Mutating a nanobody against the MRH domain of Autophagy-related protein 27

The target was the MRH domain of Autophagy-related protein 27 from Debaryomyces hansenii: IDCGVKELKEYDFESIKGIHSVTTLKDTPPTQTNVTWYIGICDTISEKIDHCPKNSDLCGITSINLEKNSNKDAVVSEIVGFNTNLQKQYKPFTKDGDNNEDGITIVYKGANWGDNLVDAELRFVCASSSDKDKDLDKFQLHQWDDKRLKVSVKTKAACIT

The starting nanobody, numbered sequentially along its chain, was: QVQLVESGGGLVQAGGSLRLSCAASGITLFDNPTGWYRQAPGKERELVAGISPGSRITYYADSVKGRFTISRDNAKNTVYLQMNSLKPEDTAVYYCAAVDLRTGKASYWGQGTQVTVSS

A model of the two together, with the target as the first chain:
Amino acid sequence: IDCGVKELKEYDFESIKGIHSVTTLKDTPPTQTNVTWYIGICDTISEKIDHCPKNSDLCGITSINLEKNSNKDAVVSEIVGFNTNLQKQYKPFTKDGDNNEDGITIVYKGANWGDNLVDAELRFVCASSSDKDKDLDKFQLHQWDDKRLKVSVKTKAACIT
Amino acid sequence: QVQLVESGGGLVQAGGSLRLSCAASGITLFDNPTGWYRQAPGKERELVAGISPGSRITYYADSVKGRFTISRDNAKNTVYLQMNSLKPEDTAVYYCAAVDLRTGKASYWGQGTQVTVSS
Repeated sequence: IDCGVKELKEYDFESIKGIHSVTTLKDTPPTQTNVTWYIGICDTISEKIDHCPKNSDLCGITSINLEKNSNKDAVVSEIVGFNTNLQKQYKPFTKDGDNNEDGITIVYKGANWGDNLVDAELRFVCASSSDKDKDLDKFQLHQWDDKRLKVSVKTKAACIT
Repeated sequence: QVQLVESGGGLVQAGGSLRLSCAASGITLFDNPTGWYRQAPGKERELVAGISPGSRITYYADSVKGRFTISRDNAKNTVYLQMNSLKPEDTAVYYCAAVDLRTGKASYWGQGTQVTVSS
């Protein structure tokens, strides 16, 4: 994610600069399937995460290995990349009668994956003083169904300064 | 359509042997991981033995090591479980399972074959 864009200037995303990830483990007997999404904040994924496409802001890797396999002979079955050059929508949100959160959503539309187009929604929620430090800056996966990625993070970086 | 069909179950006395077969269609077992599971009444399904693509790696549960052997016949697209020195605690329904590595989305299961070991 390019942190130098005008839409992000009122926020402090440099405070969470780096490559973040969220992992889901699924039982797919006789294997276990690992789905990991990498999110680059003010940083590039391309040369730091094996298998990820060049110039990715977001990268999803699916790996499969035999259950209880101590040799870790994993096979990569899916790679999904969101290029940094994709058109993005920046959608700030503020508390009102129907919304109890402040922050910003970044939307990616129309990334290519095989014959399909895929979308992503990254929701950055401003942390409040009542939020515990241990719960901050951890990405949470809400949806990945081969069509739409939805992740969120509660962070002080998403508070307007 | 992926189908897995188990066969070779039956009633056997303790100390005896059985060979289970898992014949596949719609999936090439040489290219994809395959495993044998078993489920006794009132217990959770457990992995008994597994074989990796290309037969590079095998896995056995501790309770069956040295007694059971997993193998594959590529010409018949079939995976076997040779069960020797059978014990009453081996009594269960045995299931074959496989995953298509091209997708990794879901497991395919057979319908199961009953193995009963009498004392």

All structures and effects on binding described here were computed, and none was measured.

The first step was V99S in the nanobody's CDR3, where valine had rested against target T31. The modelled interaction got stronger, and the mutation was kept. Serine only grazed target T28, P29, P30 and T31. Nanobody Y59 gained contact with target L66, while nanobody S107 lost its hydrogen bond to the target T28 backbone. Removing a branch close to the backbone may have let the loop settle differently.

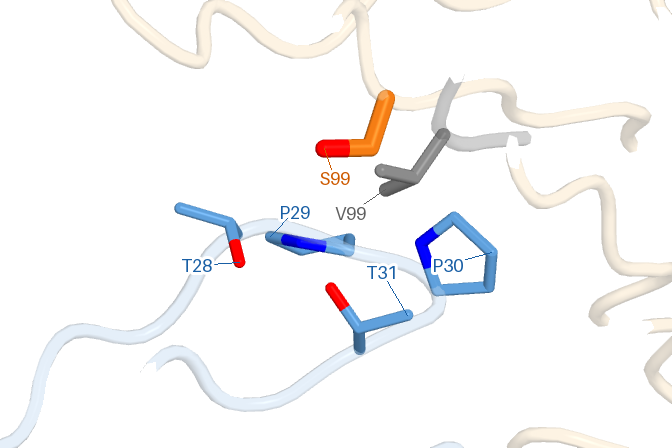
V99S beside target T28 to T31, with the old side chain gray, the new one orange and target residues blue. Here and below, any dashes link polar atoms that lie close in one sampled model; some don't hold up in repeat predictions, and the text doesn't count them.

Next came G35N in CDR1, at a glycine that lightly touched target P30. This was computed to be highly unfavorable and was discarded. No reliable pose emerged, possibly because the proline left no room for a side chain.

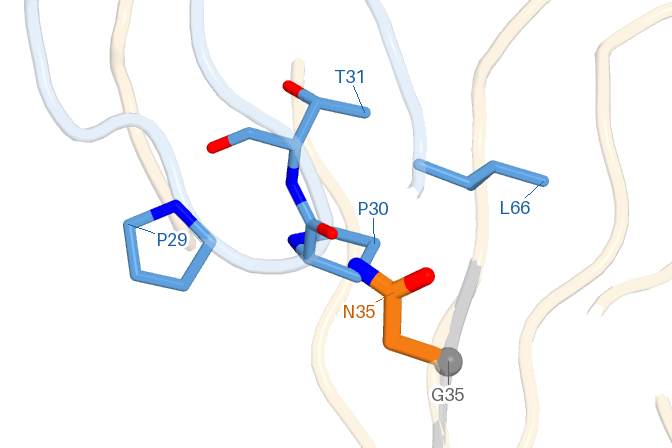
G35N overlaid on the earlier pose, with target P29, P30, T31 and L66.

A97M lengthened a CDR3 alanine at the edge of target P29 and P30. The modelled interaction weakened, so alanine stayed. The variant's placement was uncertain, but methionine may have crowded the prolines.

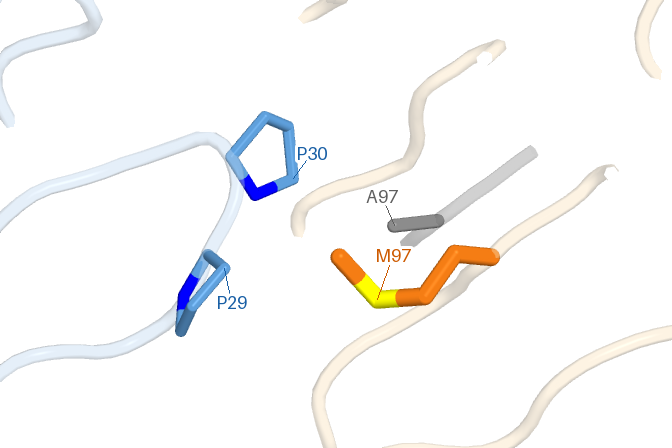
A97M with target P29 and P30.

In CDR3, S107 lay against target P29 and hydrogen-bonded to its backbone. S107Y made the modelled interaction much weaker and was dropped. No convincing pose was found; tyrosine's bulky ring would probably hold its hydroxyl too far out to replace serine's.

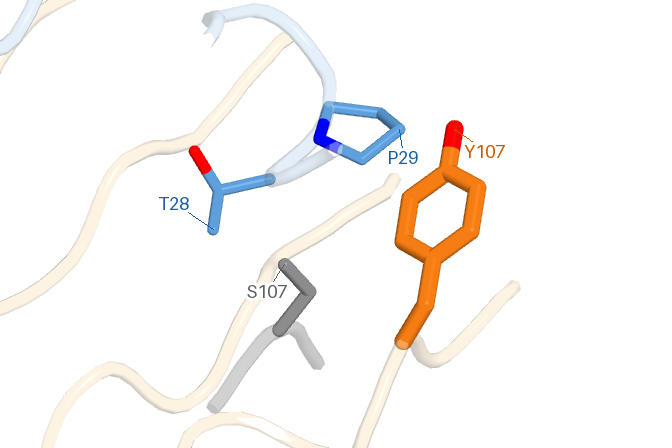
S107Y with target T28 and P29.

S107V placed a small hydrophobic residue at the same contact with target P29. It too was computed to be strongly unfavorable and was rejected. The pose was again uncertain, but valine has no side-chain hydrogen-bond donor, which suggested that bulk was not the only problem.

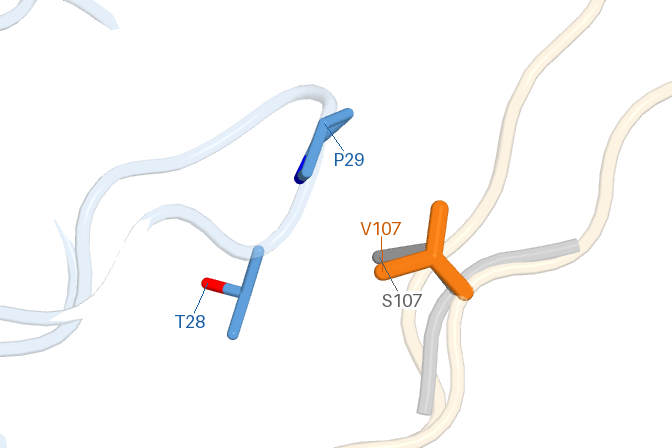
S107V overlaid on the earlier pose, with target T28 and P29.

Y59W enlarged the CDR2 tyrosine lying against target L66 and E67. The modelled interaction was weaker than in the best design so far, and tyrosine remained. Without a dependable pose the cause was unclear, though the wider ring may have fitted this surface less well.

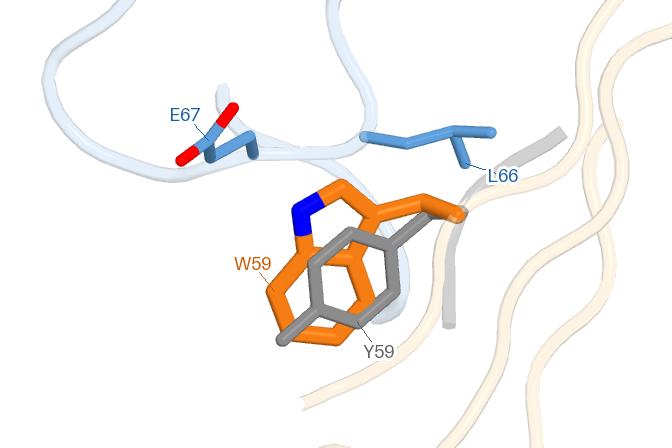
Y59W with target L66 and E67.

G35Q returned to the glycine skirting target P30. The computed effect was very unfavorable, and the mutation was abandoned. The complex could not be placed reliably; a longer, more flexible amide apparently found no more room than asparagine had.

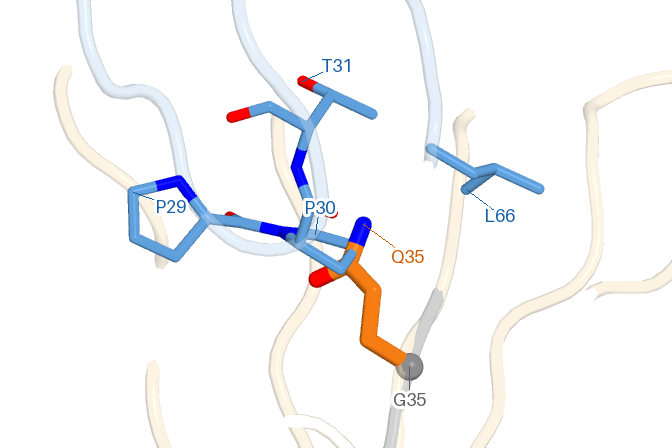
G35Q overlaid on the earlier pose, with target P29, P30, T31 and L66.

P53K replaced a CDR2 proline that brushed target I64. A large weakening of the modelled interaction followed, so proline was retained. No trustworthy pose resulted. Lysine may have loosened the loop, brought charge beside a hydrophobic patch, or both.

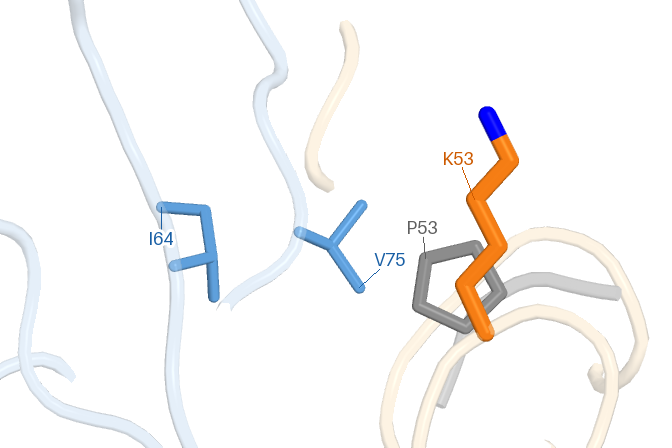
P53K with target I64 and V75.

T58D introduced a negative charge in CDR2, where threonine had marginal contact with target L66. The modelled interaction was essentially unchanged, and the mutation was not carried forward. Aspartate was just as peripheral. Nanobody P33 and L47 gained contact with target P30, and nanobody I57 with target L66, but nanobody S107 lost its hydrogen bond to target P29. These shifts may have cancelled out.

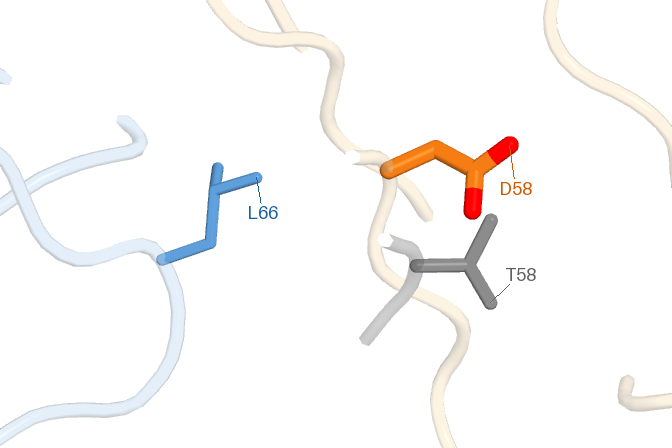
T58D with target L66.

S52Q extended a CDR2 serine that just reached target L66 and V75. It was computed to be favorable and joined V99S in the best design so far. Glutamine hydrogen-bonded to the backbone of target I64 and D73 and nestled against target I64, L66 and V75. Its length probably let it cover the hydrophobic patch while its amide reached exposed backbone groups.

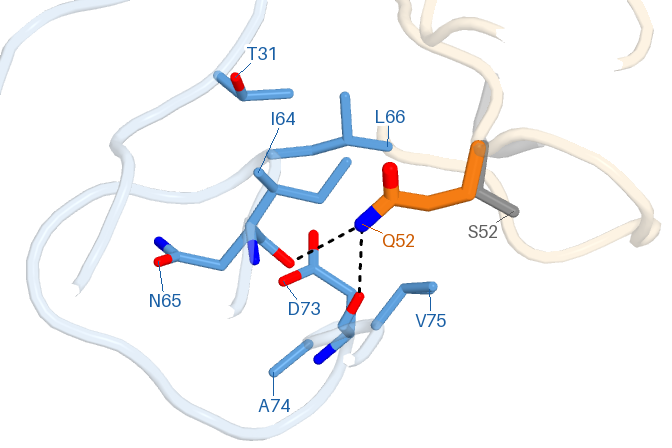
S52Q with target T31, I64, N65, L66, D73, A74 and V75.

On this background, G35L put a hydrophobic side chain on the glycine near target P30. The modelled interaction became far weaker, and glycine stayed. Leucine gave no credible pose either, pointing to size rather than polarity as the obstacle.

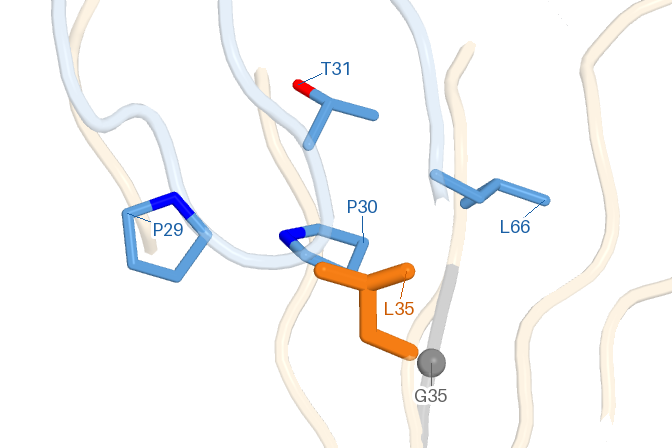
G35L overlaid on the earlier pose, with target P29, P30, T31 and L66.

G35R brought a long, positively charged residue to the same spot beside target P30. Computed to be highly unfavorable, it was set aside. Its pose was unresolved, consistent with a space too tight for any of the replacements tried.

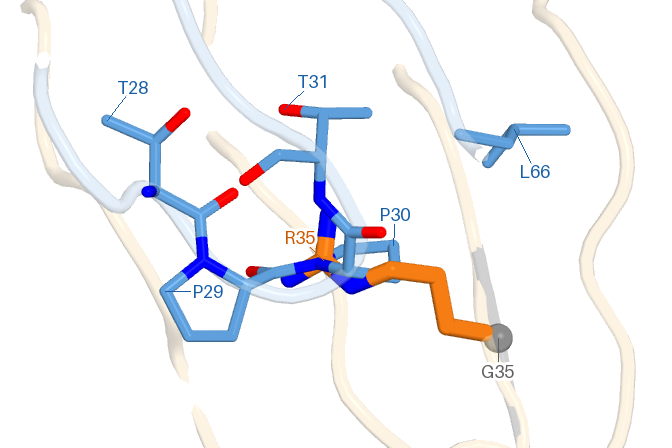
G35R overlaid on the earlier pose, with target T28 to T31 and L66.

S99G removed the CDR3 side chain that skimmed target T28 to T31. The modelled interaction weakened sharply, so serine was kept. With no reliable pose, the contacts offered no explanation, but glycine may have made the loop too flexible. Smaller was evidently not always better here.

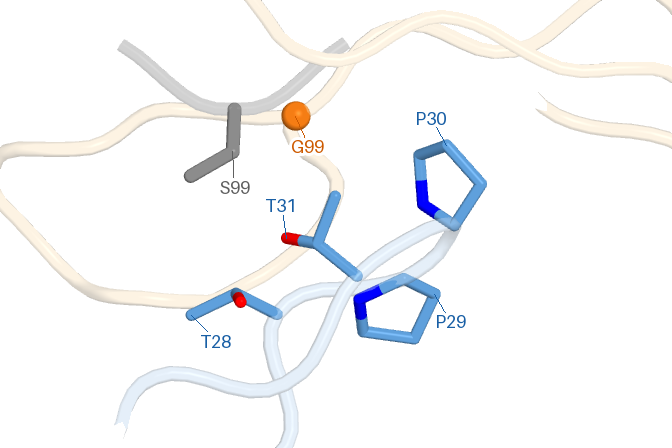
S99G with target T28 to T31.

Q52G stripped away the glutamine that bonded to the backbone of target I64 and D73 and lay against target I64, L66 and V75. This was computed to be strongly unfavorable, and glutamine remained. Glycine kept only a faint contact with target L66. Although nanobody I57 gained contact with that leucine, nanobody P33 and P53 lost target I64, and nanobody L101 lost target S77. Glutamine therefore seemed to support neighboring contacts as well as its own.

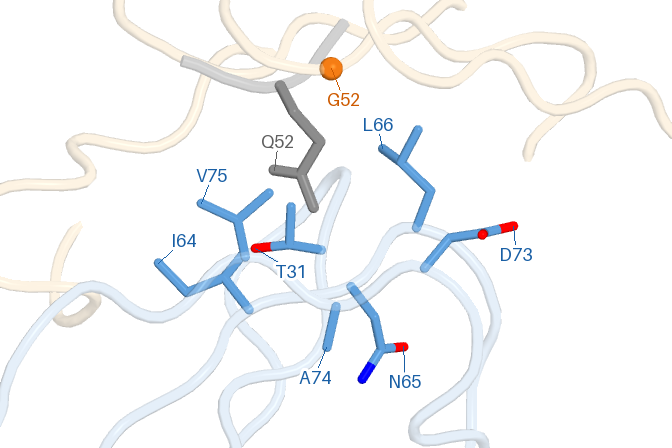
Q52G with target T31, I64, N65, L66, D73, A74 and V75.

S107T added a methyl group to the serine that touched and hydrogen-bonded to target P29. The modelled interaction got weaker, and the mutation was not adopted. Threonine still met the proline but lost the hydrogen bond, and nanobody L101 left target S77. A new backbone hydrogen bond from nanobody S99 to target P29, and contacts of nanobody P33 and L47 with target P30, did not compensate. The branch probably hindered the hydroxyl's positioning.

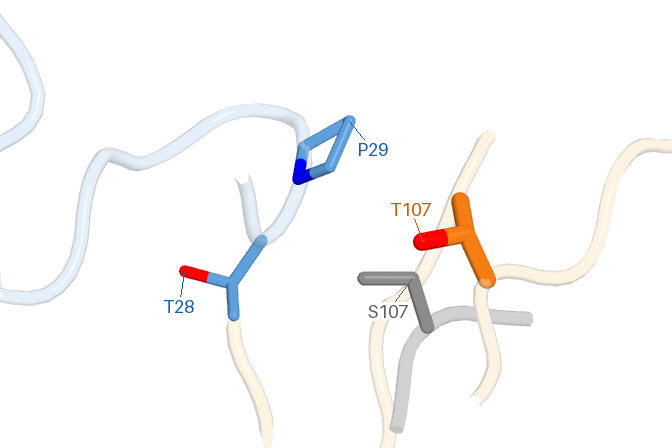
S107T with target T28 and P29.

Y59D exchanged the ring resting on target L66 and E67 for a short acidic side chain. The computed effect was unfavorable, leaving the best design so far as it was. Aspartate retained target L66 but lost E67, and nanobody L101 lost target S77. Reduced surface coverage and repulsion from the target's glutamate were both plausible causes.

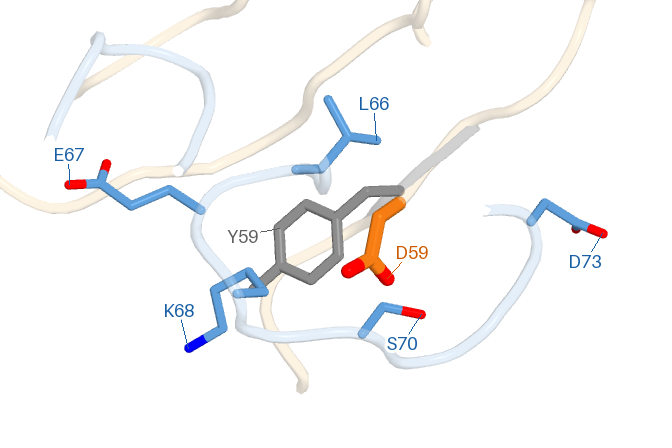
Y59D with target L66, E67, K68, S70 and D73.

S99L enlarged the serine lying loosely along target T28 to T31. The modelled interaction grew stronger, and leucine was carried forward. It sat against target T28. Because leucine branches farther from the backbone than valine, it may have added nonpolar contact without valine's crowding or glycine's flexibility.

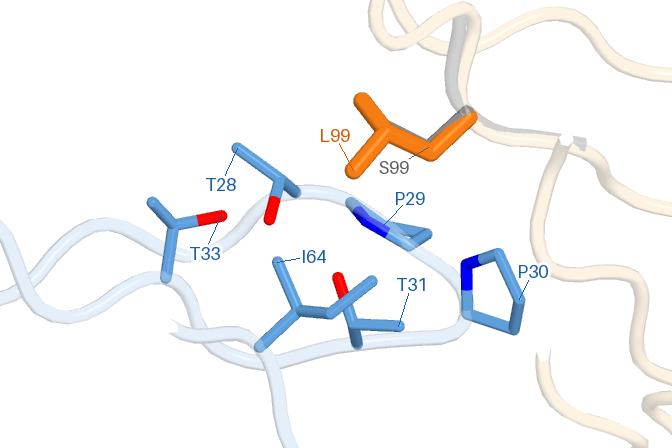
S99L with target T28 to T31, T33 and I64.

I51S shortened a CDR2 isoleucine at the fringe of target L66. The modelled interaction stayed about the same, and isoleucine was retained. Serine likewise only grazed the leucine, while nanobody P33 gained contact with target P30. This side chain appeared to contribute little to the interface.

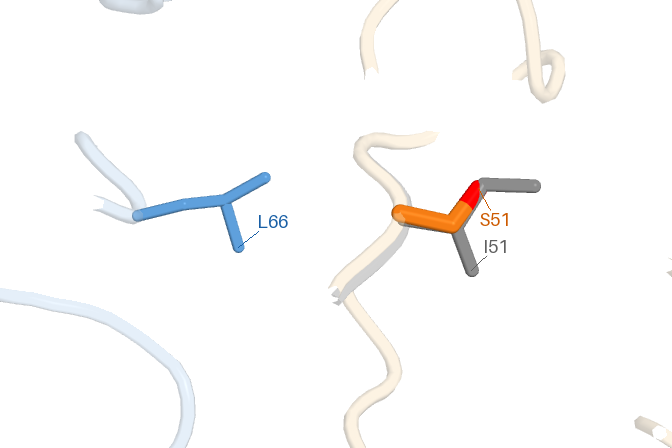
I51S with target L66.

The best design overall carried S52Q and V99L, the latter reached by way of serine. Its modelled interaction was much stronger than that of the starting nanobody, although the predicted interface was only moderately confident. Its sequence was: QVQLVESGGGLVQAGGSLRLSCAASGITLFDNPTGWYRQAPGKERELVAGIQPGSRITYYADSVKGRFTISRDNAKNTVYLQMNSLKPEDTAVYYCAALDLRTGKASYWGQGTQVTVSS

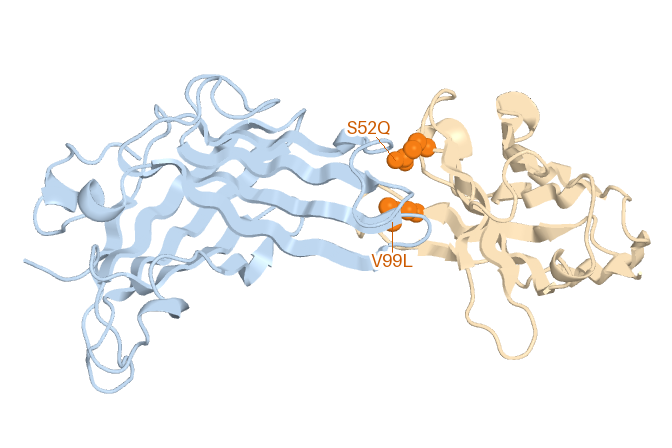
The final complex, with the target pale blue, the nanobody pale orange and side chains that differ from the start as orange spheres.

Taken together, the predictions favored a close fit around the target's T28 to T31 segment. Nanobody Y37 and W109, neither of them varied, lay against the prolines there. Beside them, the preferred nanobody residues were glycine at 35, alanine at 97 and serine at 107, whose small hydroxyl-bearing side chain bonded to the target P29 backbone. Position 99 did best with leucine against target T28.

At the target's hydrophobic patch of I64, L66 and V75, the predictions favored glutamine at nanobody position 52, combining packing with backbone hydrogen bonds, along with proline at 53 and tyrosine at 59. Nanobody P33, I57 and L101 added contacts, and K105 formed salt bridges with target E78 and D146, but these went untested. Positions 51 and 58 tolerated the polar replacements tried. The changes to avoid, according to the predictions, were added bulk at 35, 97 or 107, glycine at 52 or 99, lysine at 53, and tryptophan or aspartate at 59.